User: The target is the 50S ribosomal protein L7ae from Ruminococcus, and the binder is an antibody Fv.

Target sequence: MNCQQKIINLMTICRKAGKLIIGFDAAKNAVSDGSACCILISEDISDNTLKKIMNISGSIPVIKTGMKCSEAELYFNRKAAVAAVCDKGFARRFGELASQIKG

Starting design: VH: QVQLVQSGAEVKETGESLNISCKVSGNNLLFAVISWVRQMPGNGLEWMGRISLFNSKINYRPSFQGHVTISADKSTSTAYLQWRSLKASDTAMYYCARQNFYRSIGTISFYGLRIWGQGTMVTVSS VL: EIVMTQSPLTLPVTPGAPASISCRSSQSLRDSLGLDLLDWYLQKPGQSPQLLIYLASLRASGVPDRFSGSGSGTDFTLKISRVEAEDVGVYYCMQSLEGSDFGQGTRLEIK

Where does the antibody sit?

Expert: It covers the target helix carrying M54, the loop around G58, the strand from V62 to K64 and the helix spanning K88 to S99. All structures and outcomes here come from a structure prediction model, so real binding may differ. Binder residues are marked VH or VL and numbered sequentially along each chain. Each candidate is compared with the reference, the best design so far.

User: What does VH N100G do?

Expert: VH N100, in CDR-H3, hydrogen-bonds to the backbone of target G58. The calculation strongly disfavors glycine there, and no reliable pose emerges. Removing the side chain probably costs a polar anchor and loosens the loop.

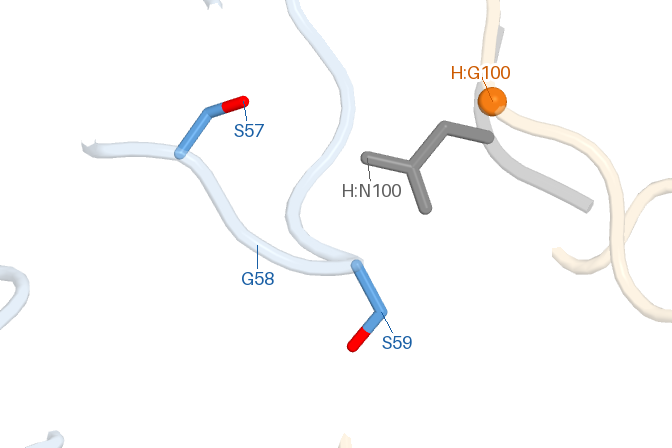
VH N100G beside target S57, G58 and S59, with the old side chain gray, the new one orange and target residues blue. Throughout, dashed lines are the polar contacts of just the one model drawn; the text follows the consensus of the predictions, so the two can differ.

User: And VH S104V?

Expert: VH S104, also in CDR-H3, rests against target K64. This substitution is strongly favored, and the candidate becomes the reference. Valine keeps that contact, while VH L30 gains target A91 and a few other contacts shift. A beta-branched residue may steady the extended backbone where VH R103 pairs with the target strand.

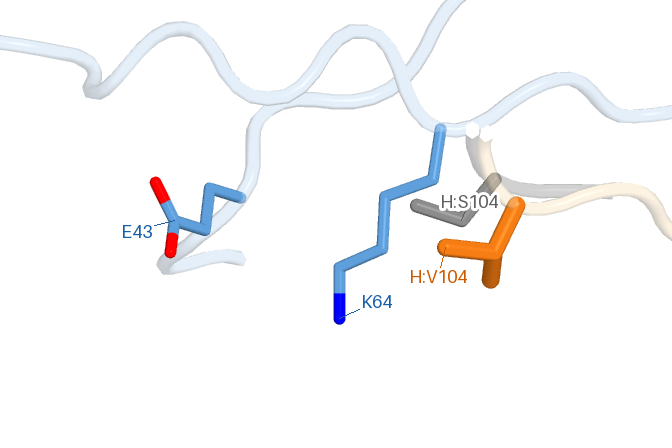
VH S104V with target E43 and K64.

User: How about VH F54L?

Expert: VH F54, in CDR-H2, lies across target R92, G95 and E96. Leucine is disfavored by the calculation. It reaches only target G95, which suggests that it covers this helix less well than the broad ring.

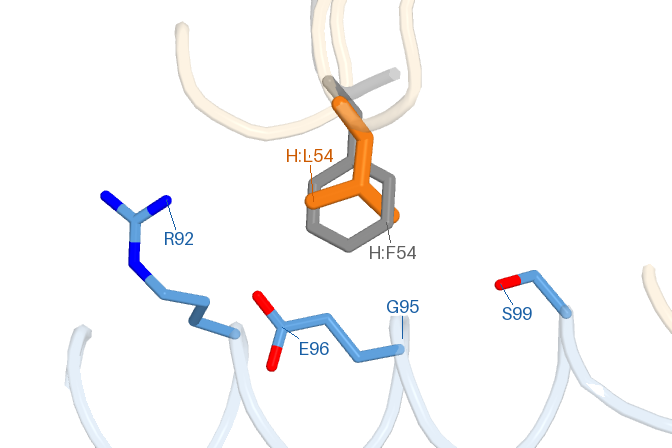
VH F54L with target R92, G95, E96 and S99.

User: What happens with VH R98P/Y102S/G106K?

Expert: All are in CDR-H3. VH R98 grazes target S59, VH Y102 contacts target M54 and V62, and VH G106 shares a backbone hydrogen bond with target A98. The candidate is strongly disfavored and cannot be placed with confidence. Losing the ring or restricting the loop's backbone could each be responsible.

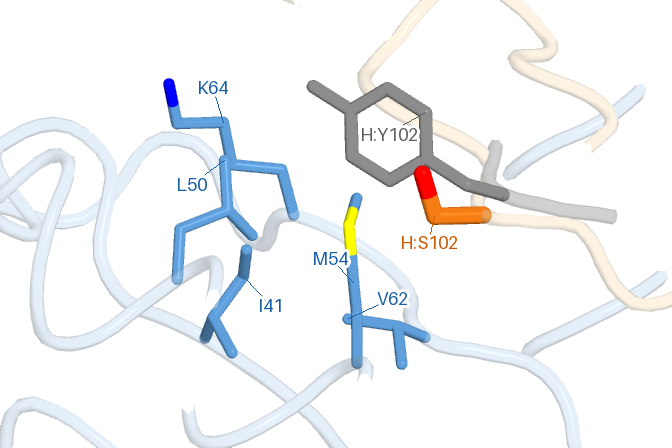
VH Y102S with target I41, L50, M54, V62 and K64.

User: And VH L30V/F54S/Y102P?

Expert: VH L30, in CDR-H1, touches target A91 and R92, VH F54 covers the same helix, and VH Y102 meets target M54 and V62. The calculation strongly disfavors this set, leaving the pose uncertain. Every side chain shrinks, so lost packing is plausible, and proline may also distort CDR-H3.

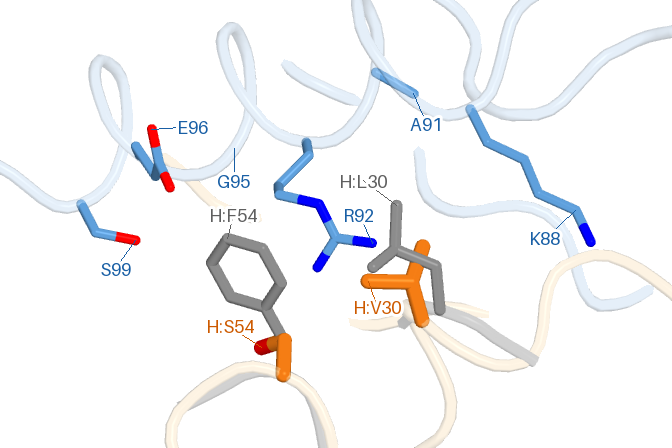
VH F54S and L30V, laid onto the reference pose, near target A91, R92, G95 and E96.

User: What about VH F101I/I115F?

Expert: In CDR-H3, VH F101 sits against target P61, and VH I115 only brushes target S59. The pair is disfavored. Both new residues keep those contacts, while VH Y102 gains target I41 and L50, and VL L35 loses target L50. An aromatic ring may suit proline better, but the contacts offer no clear explanation.

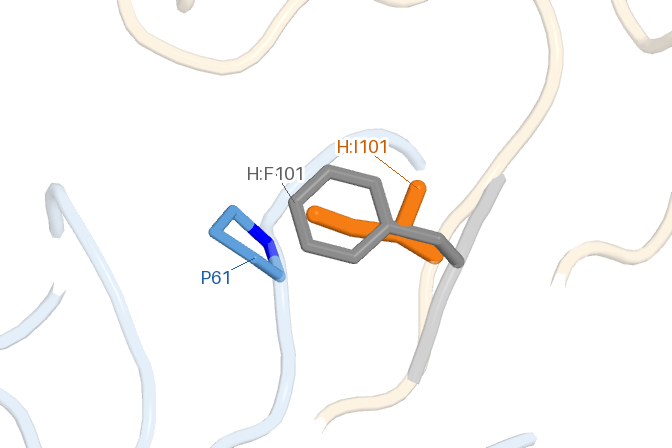
VH F101I with target P61.

User: How does VH N28F/L30I/R98V fare?

Expert: VH N28, in CDR-H1, contacts target I60, VH L30 meets target A91 and R92, and VH R98 skims target S59. This candidate is strongly disfavored, with no dependable pose. Added bulk and branching might reshape CDR-H1 or the base of CDR-H3, though no single substitution can be blamed.

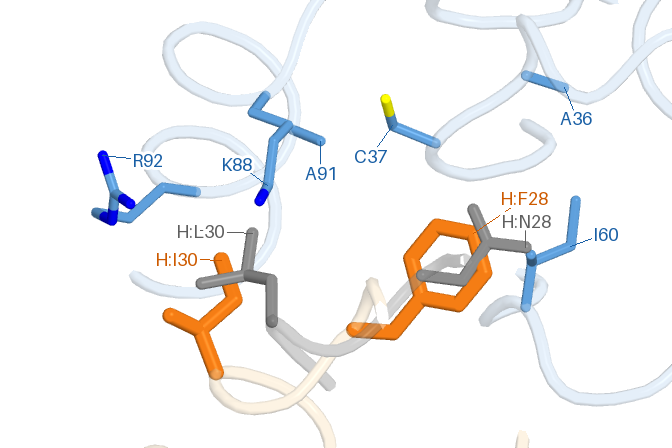
VH L30I and N28F near target C37, I60, A91 and R92.

User: And VH L30I/Y102S/Y111K?

Expert: VH L30 lies on target A91 and R92. Both CDR-H3 tyrosines press on target M54, with VH Y102 also reaching target V62. The calculation strongly disfavors the combination and finds no convincing arrangement. Stripping aromatic cover from the methionine is a likely contributor.

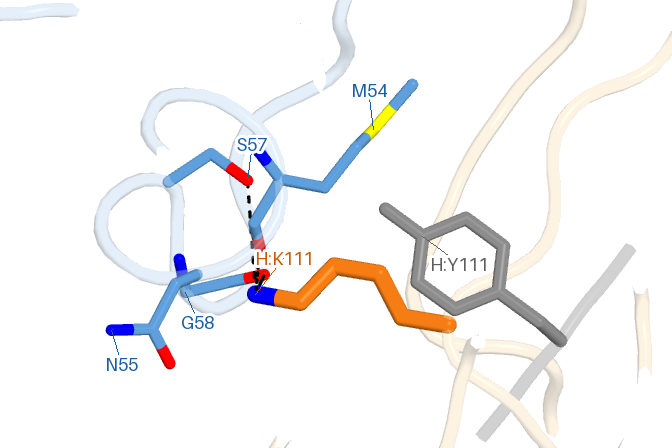
VH Y111K with target M54, N55, S57 and G58.

User: What about VH N28L together with VL L33D?

Expert: VH N28 touches target I60, and VL L33, in CDR-L1, lightly meets target K64. The candidate is disfavored. VH L28 moves to target C37 and VL D33 forms a salt bridge with target K64, but VH F101 loses target P61. The charge pair may not repay the lost packing and the cost of taking aspartate out of water.

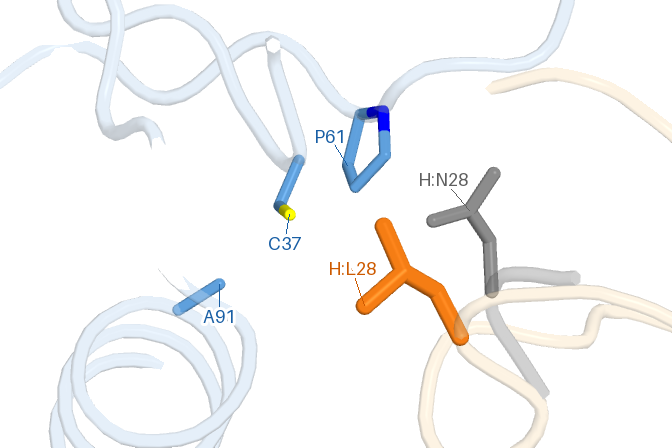
VH N28L near target C37, P61 and A91, with the old binder laid onto the new pose.

User: What does VH N100T do?

Expert: VH N100 still hydrogen-bonds to the backbone of target G58. Threonine is strongly disfavored. It only grazes that glycine, and the bond is gone. Taken with the glycine substitution, this suggests that the reach of the asparagine amide matters and that polarity alone is insufficient.

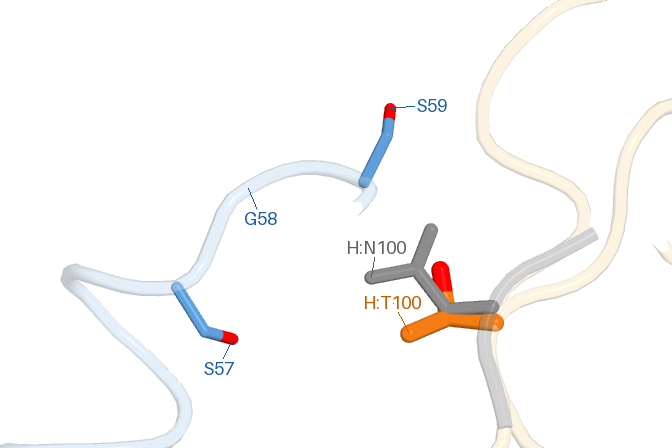
VH N100T with target S57, G58 and S59.

User: And VH F54L/R103I/I105L?

Expert: VH F54 covers target R92, G95 and E96. VH R103 pairs its backbone with target V62 and K64 and touches target A98, while VH I105 contacts target I7. The calculation strongly favors this candidate, making it the reference.

VH I103 keeps the backbone pairing and nestles against target I63, A98 and S99. VH L105 just brushes target A98, and VH L54 retains only target G95. Since VH F54L alone is disfavored, the gain probably comes from the CDR-H3 pair, perhaps because isoleucine suits both strand geometry and this largely nonpolar patch.

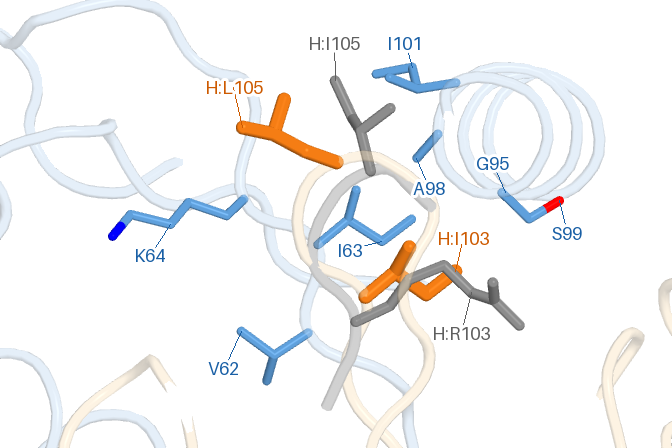
VH R103I and I105L with target V62, I63, K64, A98 and S99.

User: How about VL L58I?

Expert: VL L58, in CDR-L2, lies against target M54 and N55. The calculation is indifferent, so the reference stays. Isoleucine makes the same contacts, suggesting that either aliphatic shape fits.

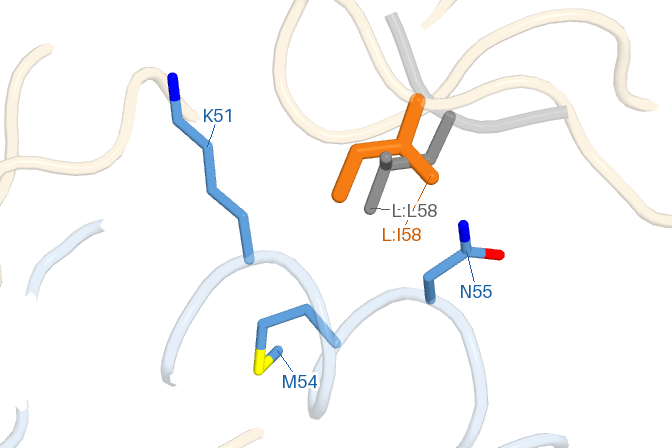
VL L58I with target K51, M54 and N55.

User: What about VH N100W with VL Y54I/L55M?

Expert: VH N100 bonds to the backbone of target G58, framework residue VL Y54 bonds to the backbone of target M54 and N55, and VL L55 contacts target M54. The set is strongly disfavored, and its pose is unresolved. Tryptophan may crowd the target loop, and isoleucine lacks the tyrosine's hydrogen-bonding hydroxyl.

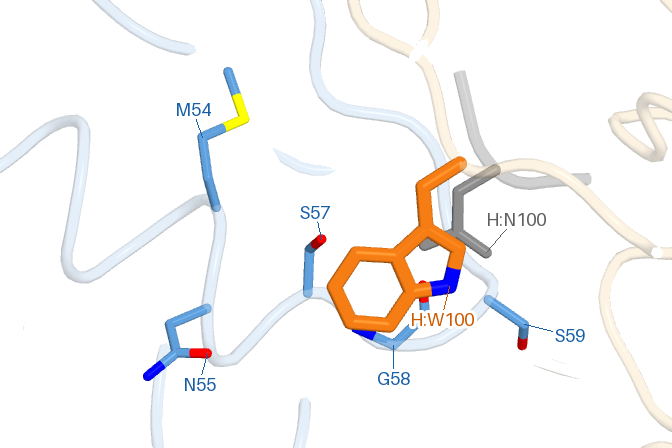
VH N100W with target M54, N55, S57, G58 and S59.

User: And VH L30F/L53F?

Expert: VH L30 now touches target K88 and R92, while VH L53, in CDR-H2, has no consistent target contact. The pair is favored and carried into the reference. VH F30 spans target K88, A91 and R92, while VH N28 gains target C37 and VH F31 gains target C38. The larger ring probably covers the helix better. VH F53 still lacks a steady contact, although it could help indirectly.

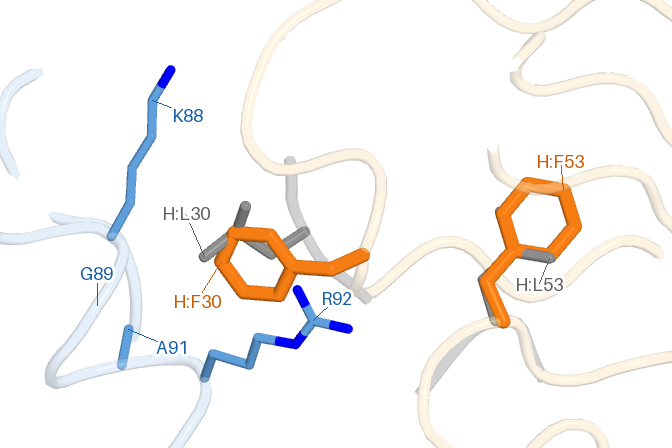
VH L30F and L53F with target K88, G89, A91 and R92.

User: What happens with VH F31I/G106E/R114L?

Expert: VH F31, in CDR-H1, sits among target C38, P61, A91 and G95. VH G106 pairs with the backbone of target A98. VH R114, in CDR-H3, bonds to the backbone of target G58 and lies along target S59. The calculation strongly disfavors this candidate.

VH I31 touches only target P61 and R92, and VH L114 keeps target S59 but loses the hydrogen bond. VH E106 preserves its backbone bond and reaches target K102. The missing ring and polar anchor seem the likeliest causes.

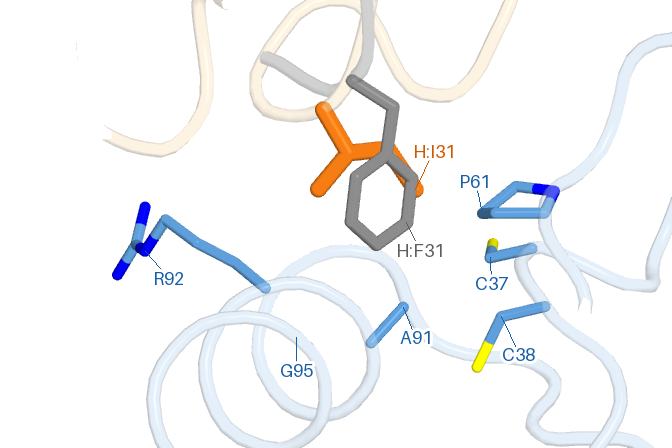
VH F31I with target C38, P61, A91, R92 and G95.

User: And VL L55K?

Expert: VL L55, in CDR-L2, rests on target M54. Lysine is strongly disfavored. It hardly meets the methionine, VH Y111 loses that residue, and VH R114 loses its bond to target G58. A charge here appears to disturb a nonpolar cluster shared by both antibody chains.

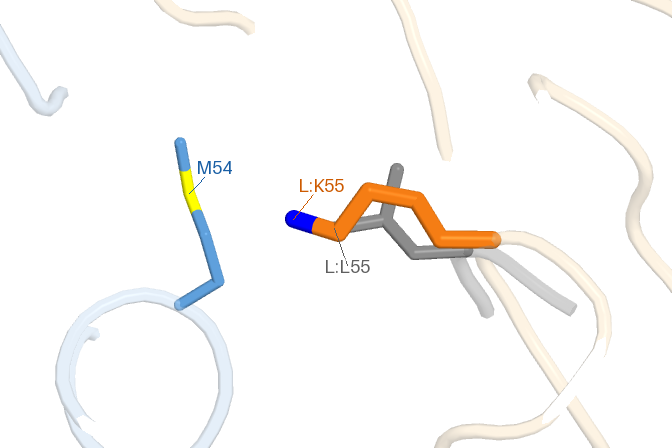
VL L55K with target M54.

User: How does VH F30L/L54F/I103W fare?

Expert: VH F30 covers target K88, A91 and R92, and VH L54 touches target G95 and I101. VH I103 pairs with the strand and contacts target I63, G95, A98 and S99. The calculation disfavors the combination.

VH W103 keeps the same contacts and VH F54 regains target R92 and E96, but VH L30 loses target K88 and VH F31 loses target C38. Reduced CDR-H1 packing may be responsible, so the effect of tryptophan itself is unclear.

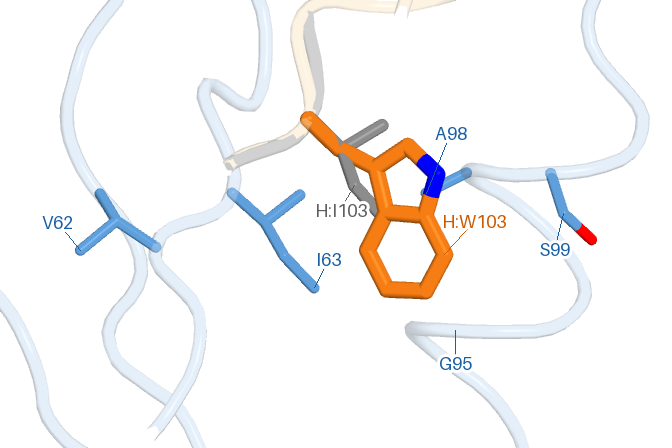
VH I103W with target V62, I63, G95, A98 and S99.

User: What about VH Y102L with VL L55M?

Expert: Both residues contact target M54, and VH Y102 also meets target V62. This candidate is disfavored. VL M55 stays on the methionine, but VH L102 keeps only target V62, and VH I103 and I108 both lose target S99. Leucine may be too short to bridge helix and strand.

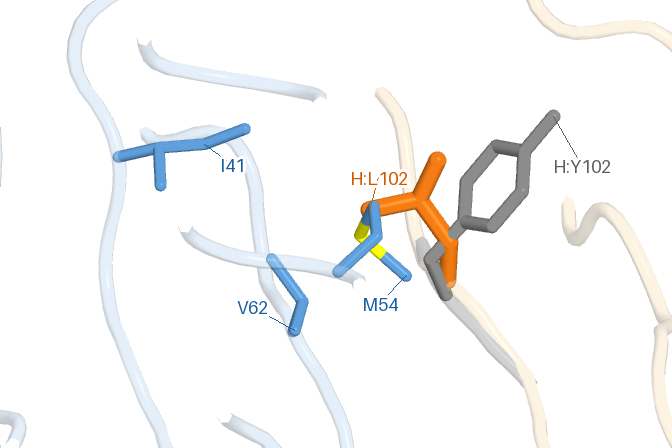
VH Y102L with target I41, M54 and V62.

User: Which design comes out best overall?

Expert: The one carrying VH L30F/L53F/F54L/R103I/S104V/I105L, with VL unchanged. The calculation strongly favors it over the start, and its interface is predicted with confidence.

Final design: VH: QVQLVQSGAEVKETGESLNISCKVSGNNLFFAVISWVRQMPGNGLEWMGRISFLNSKINYRPSFQGHVTISADKSTSTAYLQWRSLKASDTAMYYCARQNFYIVLGTISFYGLRIWGQGTMVTVSS VL: EIVMTQSPLTLPVTPGAPASISCRSSQSLRDSLGLDLLDWYLQKPGQSPQLLIYLASLRASGVPDRFSGSGSGTDFTLKISRVEAEDVGVYYCMQSLEGSDFGQGTRLEIK

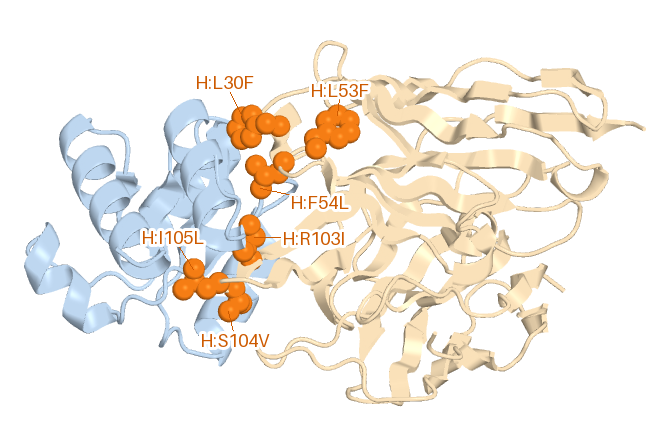
The whole final complex, with the target pale blue, the binder pale orange and side chains that differ from the start as orange spheres.

User: So what does this target want from a binder?

Expert: The predictions favor a CDR-H3 that pairs its backbone with target V62, K64 and A98, with beta-branched nonpolar residues along the strand. Valine at VH 104 has the clearest support, while isoleucine at VH 103 is favored as part of a combination.

They also favor aromatic cover: VH F30 and F31 on the helix around target A91, VH F101 on target P61, and VH Y102 and Y111 around target M54, although that evidence comes from grouped substitutions. VL 55 is best kept nonpolar beside that methionine, and VL 58 accepts leucine or isoleucine. At the backbone of target G58, the preference is for side chains that can reach it with a hydrogen bond, namely VH N100 and probably VH R114.

The predictions argue against shortening VH N100, putting lysine at VL 55, or trading away the aromatic rings around target M54 and P61. A new salt bridge to target K64 does not by itself ensure a better candidate.